The target was the cobalamin-independent methionine synthase MetE C-terminal/archaeal domain-containing protein from Candidatus Bathyarchaeota archaeon.

Target sequence: MPCLHLHSTSDGLFWNVEPLRLIESHVDDPLYRLAETKKLLEEHDKVLKASICRTDFDLLVRERLKTEKPGASEAEISERVGEAWKAIKAGRLEPSTFLEPVELLLKRLKKVIERFGPERVPFAGPECGLRAFPTYGVAIECLRRVARTCKMV

Starting minibinder sequence: GNLLNLEQARRALRIGLLGDDDDDDDEELFEEIMSKLFEGGSKMVDAFYDFLDDVDDPKSPEDREELEEKIDKFVEKLEKLQ

Structure prediction before any mutation:
């Protein structure tokens, strides 16, 4: 099933490509929230892959550190990100600790299914970018969490 | 369509689940495998997710042997699905 990665609902040329039936975007992209997306899926008989797990590992580390210290400046966060990467490379910090929890993935998946209906959301997965993970083990743990989430709906 | 390379899939799963260390990690390998799995359709994706949900981190030599068998069976299932 050919897949098209979109960042916008407004380009009619992409929606009119008949062989491209599966549509996806990044986690929390407006595509997954807009009522126009539902109309376009129905009008062009397309289906949606729900992207429910972020794969940008640098972003995952950064967001975790912002949560731990909400008032920190961007410079402070960037410094701590560098420290985290050093610890990961030295084997002192397990990188899977920065992966998003199943509870968050489930919340995202339920919202997408609720908005578009289960028949328009045949499956879920991580967003594009598994290569950004530091190891295969972290990438597999991300996928295991996605699989577990899919079983809960 | 796109055929999934079964030996690359086996290798990636052994590295990721068993920690078989081949210092030549190919970050594009996993991306390629996942792209081809999603292009394979819902039966293939469902089989993959069922497999991932069925396996746990091995805690003993016996657990590792069972996981190797599960990987082999899953790769055989992929072959039949494509």

Every structure and binding outcome described here was predicted by computer, not measured.

## Variant 1: positions 13 and 39

We begin with p.Leu13Asp and p.Glu39Ile. In the binder's first helix, Leu13 had grazed target Ile140, while Glu39, in its second helix, had formed a backbone-to-backbone hydrogen bond with target Met1.

Checked in silico, the pair looked like a major downgrade and was dropped. The variant could not be placed reliably on the target, so there were no new contacts to read. Putting a charge in place of a hydrophobic side chain may have disturbed the binder's own packing, but either substitution could have been responsible.

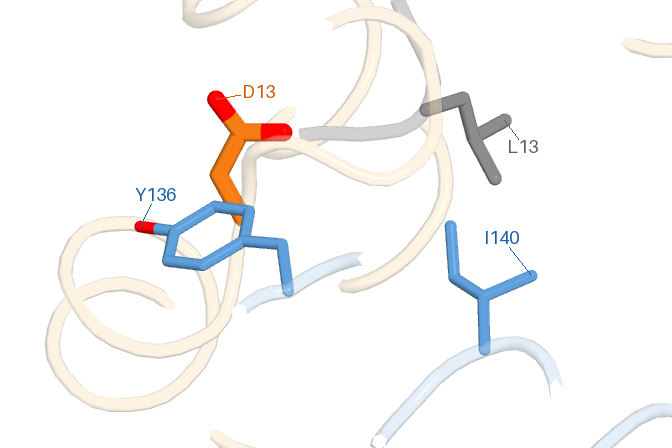
The p.Leu13Asp site near target Tyr136 and Ile140, with the variant overlaid on the parent's pose; close-ups show the old side chain in gray, the new one in orange and target residues in blue. Here and below, any dashes link polar atoms that lie close in one sampled model; the description keeps to bonds found in a majority of the models.

## Variant 2: position 34

Next came p.Met34Ser, in the binder's second helix, where the methionine had rested against target Leu130 and Leu143.

This substitution weakened predicted binding, and the parent stayed. Serine only brushed Leu130, and binder Glu31 lost its hydrogen bond to the backbone of target Gly129. A small polar side chain was probably a poor way to cover those leucines.

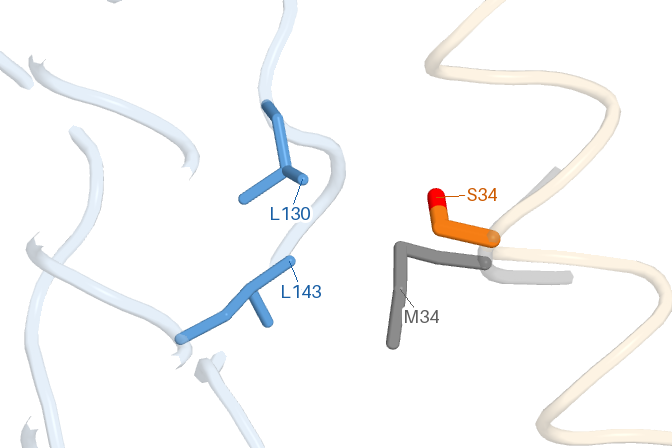
The p.Met34Ser site with target Leu130 and Leu143.

## Variant 3: position 39

Now consider p.Glu39Met on its own. Remember that binder Glu39 had met target Met1 through its backbone.

In this binder, the substitution did not appreciably alter predicted binding, and it was not kept. Methionine made the same hydrogen bond. A main-chain contact can survive a change of side chain, which likely made the glutamate's charge dispensable.

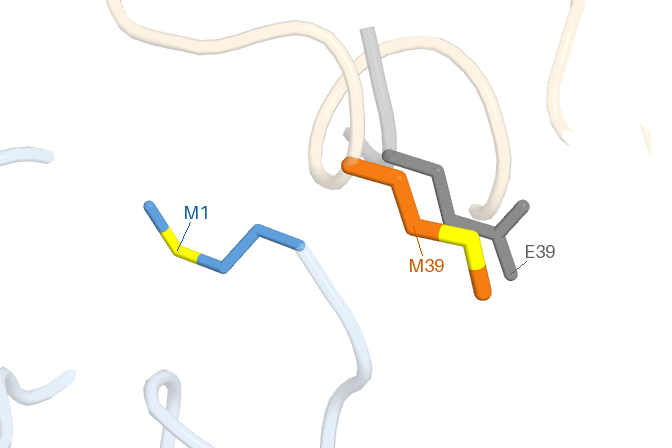
The p.Glu39Met site with target Met1.

## Variant 4: positions 16 and 31

Here p.Gly16His was combined with p.Glu31Arg. Binder Gly16, in the first helix, had lightly touched target Tyr136, Gly137 and Ile140. Binder Glu31, in the second, had lain against target Gly129 and hydrogen-bonded to the backbone of Gly129, Leu130 and Arg131.

What the pair did, basically, was sharply reduce predicted binding, so it was discarded. Arg31 lost those hydrogen bonds and put its positive charge beside target Arg131. His16 settled against target Tyr136, while binder Ala12, Leu29 and Phe30 lost contact with that ring. Charge repulsion and crowding by the histidine were both plausible causes.

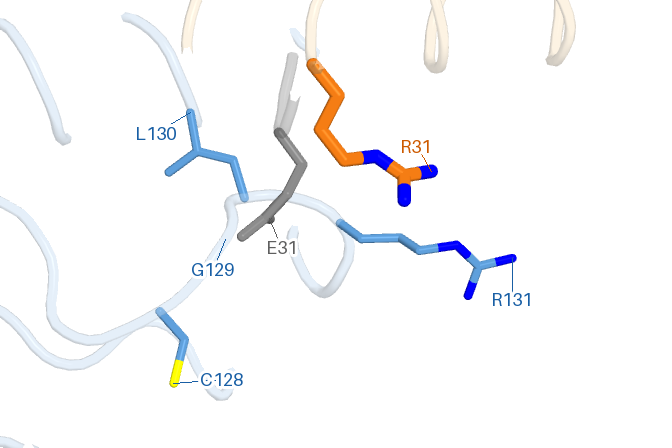
The p.Glu31Arg site with target Cys128, Gly129, Leu130 and Arg131.

## Variant 5: position 39

With p.Glu39Asp, we shortened the acidic side chain of the binder residue whose backbone had bonded to target Met1.

The modelled complex seemed about as tightly bound, and the parent was retained. Asp39 preserved the backbone bond, although binder Phe38 slipped off target Phe123. Side-chain length apparently mattered little here.

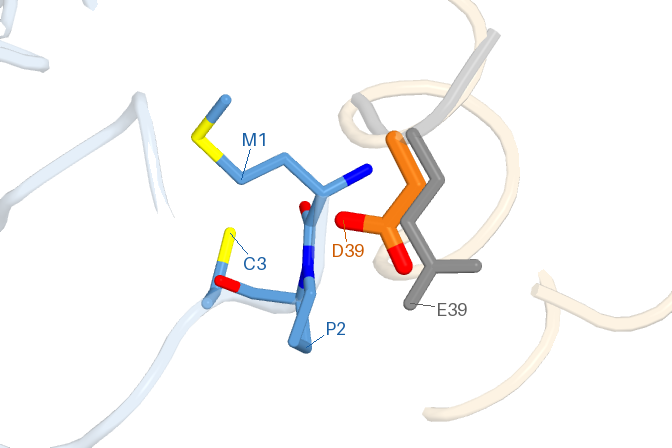
The p.Glu39Asp site with target Met1, Pro2 and Cys3.

## Variant 6: position 34

The substitution p.Met34Ile put a branched side chain where the binder's methionine had covered target Leu130 and Leu143.

Checked in silico, it looked like a wash and was set aside. Isoleucine reached both leucines, though binder Ala12 and Leu29 came away from target Tyr136. Compare that with serine: the site seemed to need hydrophobic bulk more than methionine in particular.

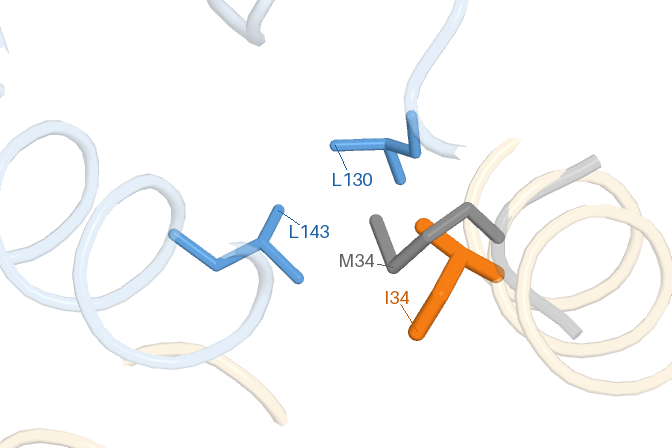
The p.Met34Ile site with target Leu130 and Leu143.

## Variant 7: positions 30 and 31

Two neighbors in the binder's second helix changed together in p.Phe30Tyr and p.Glu31Gly. Phe30 had nestled among target Tyr136, Ala139, Ile140 and Leu143, and Glu31 had bonded to the backbone of the target's Gly129–Arg131 loop.

The pair weakened predicted binding and was not adopted. Tyr30 kept most of the ring's partners but traded Leu143 for Leu130, which Gly31 only skimmed. The loop hydrogen bonds were gone. Their loss was a likely cause, although glycine also tends to destabilize helices, and the tyrosine's hydroxyl may have contributed.

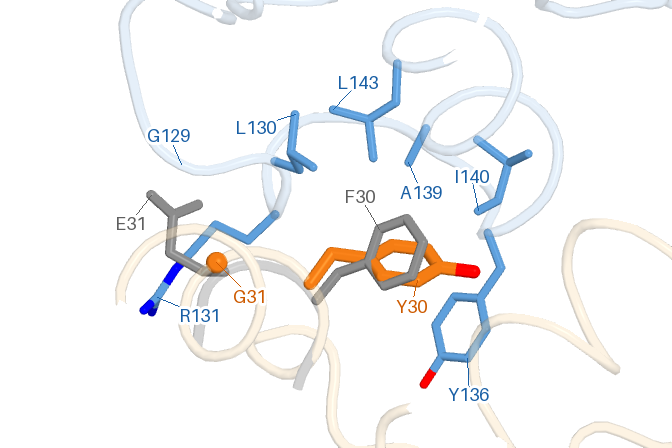
The p.Phe30Tyr and p.Glu31Gly sites with the target's Gly129–Arg131 loop, Tyr136, Ala139, Ile140 and Leu143.

## Variant 8: position 38

Farther along that helix, p.Phe38Glu replaced a ring that had leaned on target Lys49 and Phe123.

In this binder, the substitution boosted predicted binding, and the variant became the new parent. Glu38 stayed in contact with both residues and added a salt bridge to Lys49. The likely lesson is that a lysine offers both a carbon chain and a charged tip, and glutamate could make use of each.

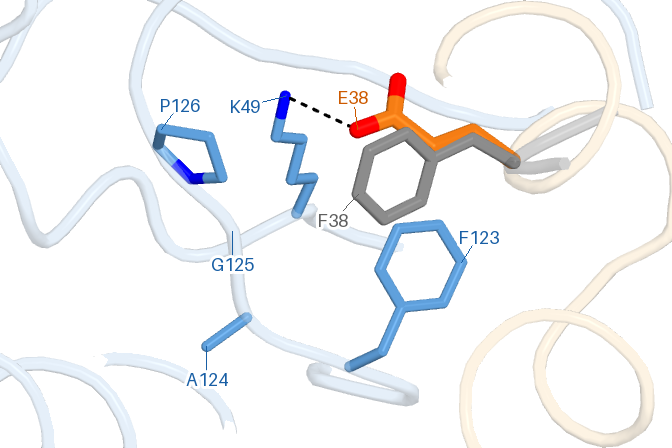
The p.Phe38Glu site with target Lys49, Phe123, Ala124, Gly125 and Pro126.

## Variant 9: positions 13 and 29

On that parent came p.Leu13Ala with p.Leu29Thr. Binder Leu13 had made glancing contact with target Ile140, and binder Leu29, in the second helix, had sat against target Tyr136.

What these substitutions did, basically, was reduce predicted binding severely, and both were dropped. No trustworthy arrangement of the complex emerged. As in the first variant, Leu13 had been replaced, hinting that it might support the binder's fold, but each time another substitution clouded the picture.

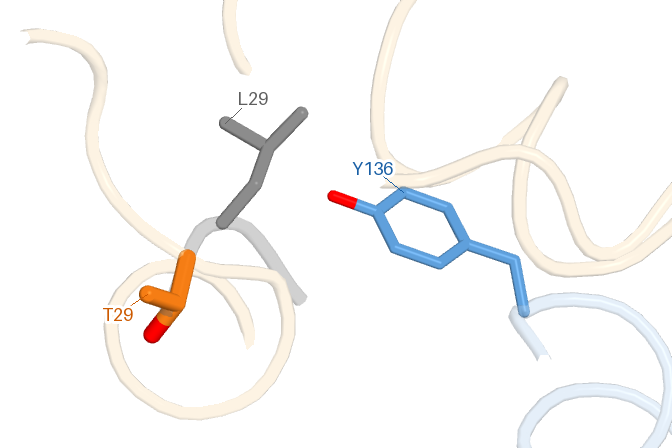
The p.Leu29Thr site near target Tyr136, with the variant overlaid on the parent's pose.

## Variant 10: positions 34 and 39

Now take p.Met34Arg with p.Glu39Gln. Binder Met34 had contacted target Leu130 and Leu143, while binder Glu39 had rested against target Met1 and bonded to its backbone.

With this pair, the modelled complex seemed far more loosely bound, so the parent stood. Gln39 kept the Met1 contacts. Arg34 still reached the leucines but brought a positive charge near target Lys49. Elsewhere, binder Glu28 left target Arg131, binder Leu29 left target Tyr136, and binder Glu31 lost its bond to target Gly129. Since position 39 had tolerated other side chains, arginine was the likelier culprit.

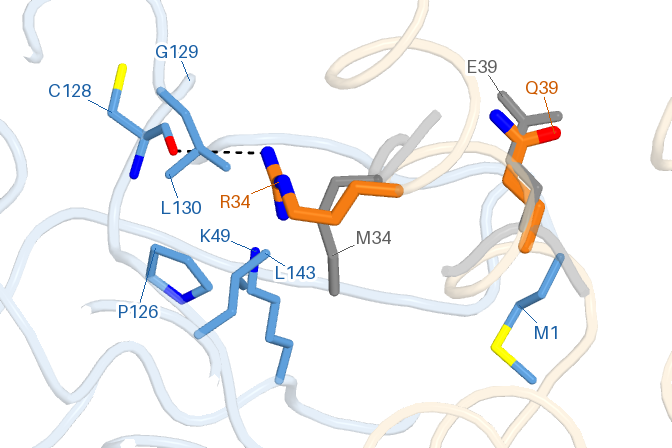
The p.Met34Arg and p.Glu39Gln sites with target Met1, Lys49, Leu130 and Leu143.

## Variant 11: positions 28 and 39

This variant carried p.Glu28Asn and p.Glu39Tyr. Glu28, in the loop before the binder's second helix, had lain against target Arg131 and formed a salt bridge with it. Binder Glu39 had contacted target Met1.

Checked in silico, the pair looked like an upgrade, and both substitutions passed into the new parent. Asn28 gave up the salt bridge and hydrogen-bonded to the backbone of target Thr135. Backbone hydrogen bonds to target Tyr136 now came from binder Glu27 and Leu29 instead of Asp26. Tyr39 kept the Met1 contacts and also reached target Pro2. A better-seated loop, the added ring contact, or both could have explained the gain.

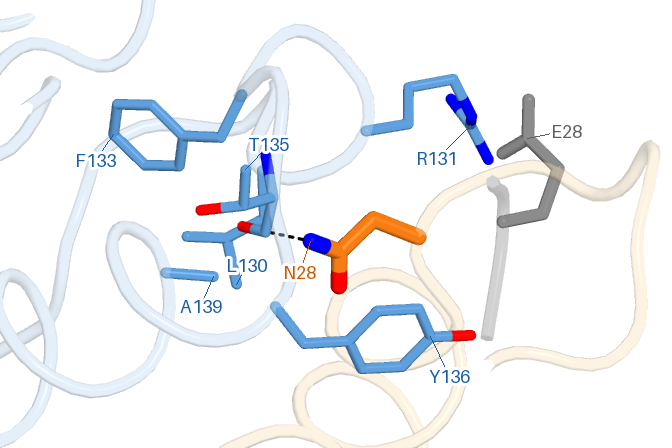
The p.Glu28Asn site with target Arg131, Thr135 and Tyr136, with the previous binder overlaid on the new pose.

## Variant 12: position 53

We move to the binder's third helix for p.Asp53Ser. The aspartate had touched target Lys151.

The substitution had no real effect on predicted binding and was not retained. Serine touched the same lysine. The aspartate had not formed a salt bridge there, which may be why its charge was hardly missed.

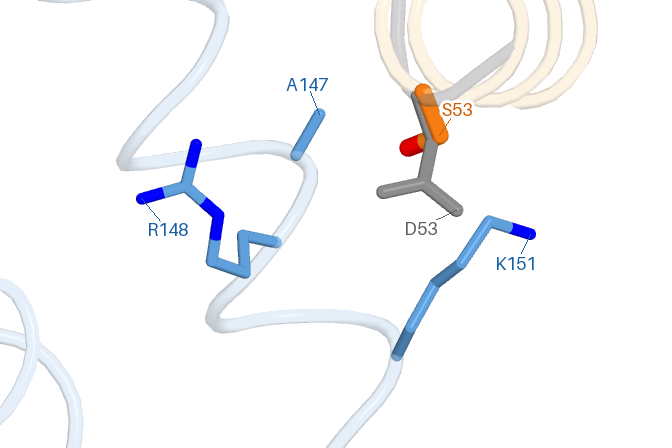
The p.Asp53Ser site with target Ala147, Arg148 and Lys151.

## Variant 13: position 30

In p.Phe30Val, valine replaced the binder ring that had spanned target Tyr136, Ala139, Ile140 and Leu143.

In this binder, that left predicted binding about the same, and Phe30 stayed. Valine reached only Tyr136 and Ala139. Meanwhile, binder Glu31 gained a salt bridge to target Arg131 and lost its bond to the backbone of target Leu130. The new bridge may have compensated, but the contacts did not fully explain this tolerance.

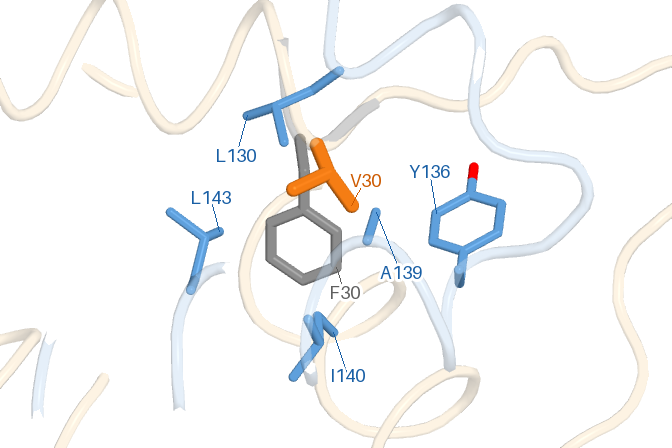
The p.Phe30Val site with target Leu130, Tyr136, Ala139, Ile140 and Leu143.

## Variant 14: positions 27 and 52

Here we had p.Glu27Gln and p.Leu52Lys. Glu27, in the binder's loop, had formed a salt bridge with target Arg131 and a backbone hydrogen bond to target Tyr136. Leu52, in its third helix, had pressed against target Leu143 and Arg144.

What the pair did, basically, was cut predicted binding drastically, and it was rejected. The variant's position on the target was too uncertain to interpret. Lysine would plausibly suit neither a leucine nor an arginine as a neighbor, and glutamine could not make the salt bridge, but these effects were not separated.

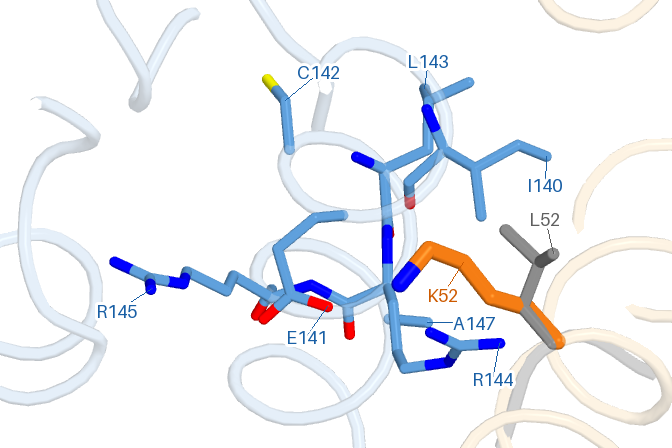
The p.Leu52Lys site near target Ile140, Leu143, Arg144 and Ala147, with the variant overlaid on the parent's pose.

## Variant 15: position 39

The substitution p.Tyr39Gln removed the binder ring that had lain against target Met1 and Pro2, alongside the backbone bond to Met1.

With glutamine, the modelled complex seemed about as tightly bound, and the parent kept its tyrosine. Only the backbone bond remained at this position, and binder Phe30 lost contact with target Ala139. The ring thus appeared dispensable, suggesting that the earlier paired gain owed more to Asn28, although that substitution was never tested alone.

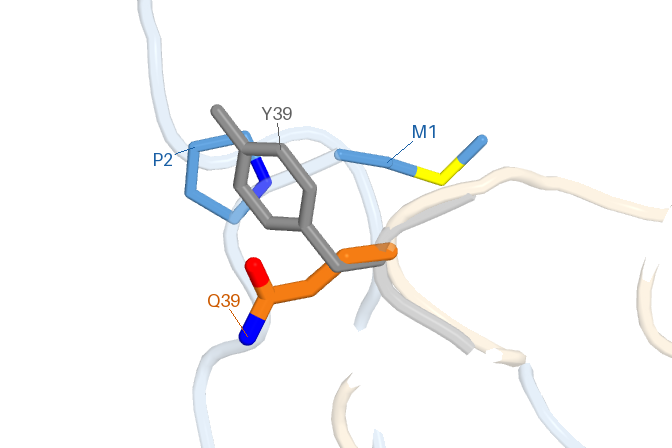
The p.Tyr39Gln site with target Met1 and Pro2.

## Variant 16: position 50

Back in the binder's third helix, p.Asp50Trp replaced an aspartate that had formed a salt bridge with target Lys151.

Checked in silico, this looked like a wash and was not carried forward. Tryptophan lay against the lysine, and binder Leu52 gained a backbone hydrogen bond to target Arg144. These contacts may have made up for the lost charge pair.

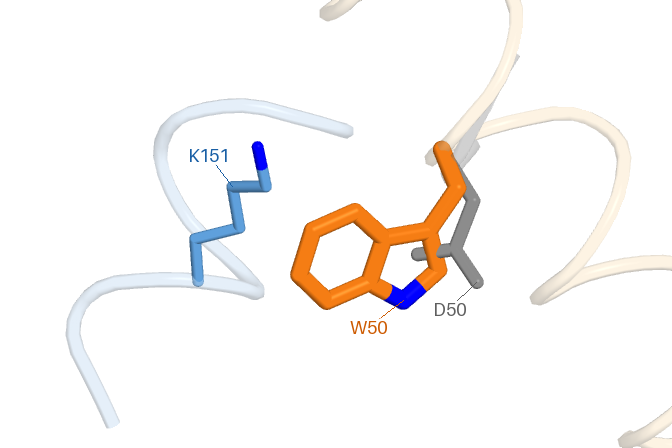
The p.Asp50Trp site with target Lys151.

## Variant 17: position 29

In p.Leu29Ile, the binder residue that had rested on target Tyr136 and bonded to it through the backbone was exchanged for its isomer.

The substitution had little effect on predicted binding, so the parent remained. Ile29 only grazed Tyr136. Binder Asn28 and Glu31 lost their bonds to the backbone of target Thr135 and Arg131, respectively, while Glu31 gained contact with target Cys128. The contacts did not explain the steady outcome, and they cautioned against crediting the Asn28 hydrogen bond alone for the earlier gain.

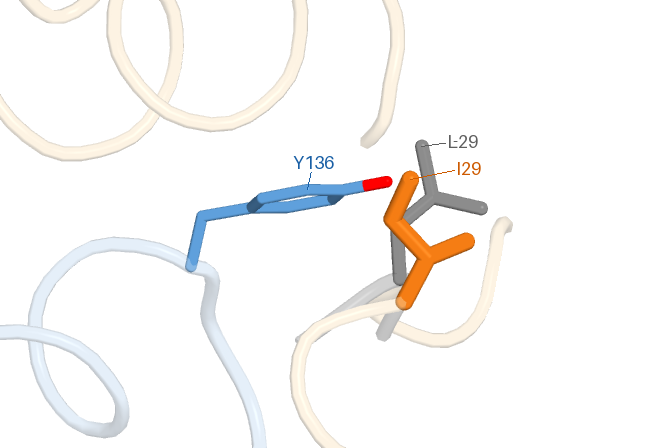
The p.Leu29Ile site with target Tyr136.

## What the predictions favored

The best design overall came from variant 11 and carried p.Glu28Asn, p.Phe38Glu and p.Glu39Tyr. It was predicted to bind far better than the starting design, with a confidently modelled interface.

Final sequence: GNLLNLEQARRALRIGLLGDDDDDDDENLFEEIMSKLEYGGSKMVDAFYDFLDDVDDPKSPEDREELEEKIDKFVEKLEKLQ

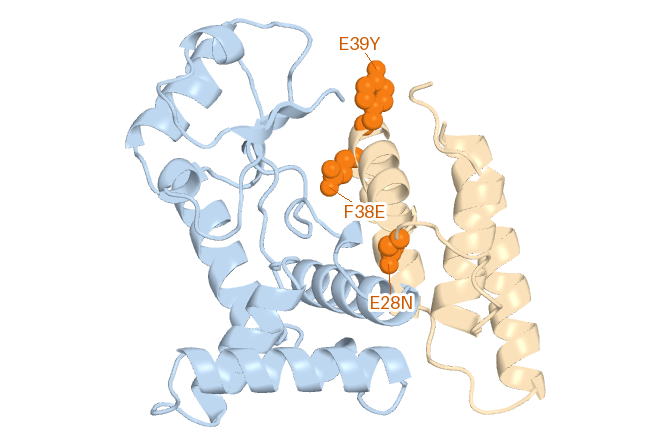
The whole final complex, with the target in pale blue, the binder in pale orange and side chains differing from the start as orange spheres.

So what did this target want? The predictions favored hydrophobic cover over its Leu130, Tyr136, Ile140 and Leu143, supplied by binder residues including Ile15, Leu17, Leu29, Phe30, Met34, Phe48 and Leu52. There was some latitude, since isoleucine served at 29 or 34 and valine at 30. Binder Val45 and Tyr49, never varied, extended that cover to target Phe123 and to Val146, Ala147 and Cys150.

Around this surface, the predictions favored acidic and polar partners. The clearest case was binder Glu38 facing target Lys49, even with the target's Glu24 nearby. Binder Glu31 held the backbone of the target's Gly129–Arg131 loop, binder Glu27 and Asp57 paired with target Arg131 and Arg144, and binder Asn28 met the backbone of target Thr135. Binder positions 39, 50 and 53 were more forgiving, with 39 apparently working mainly through its backbone.

The predictions argued against serine at binder position 34. With less certainty, because the substitutions came in pairs, they also argued against removing Leu13 or Glu31, and against positive charges at binder positions 31, 34 and 52, close to the target's own arginines and lysines.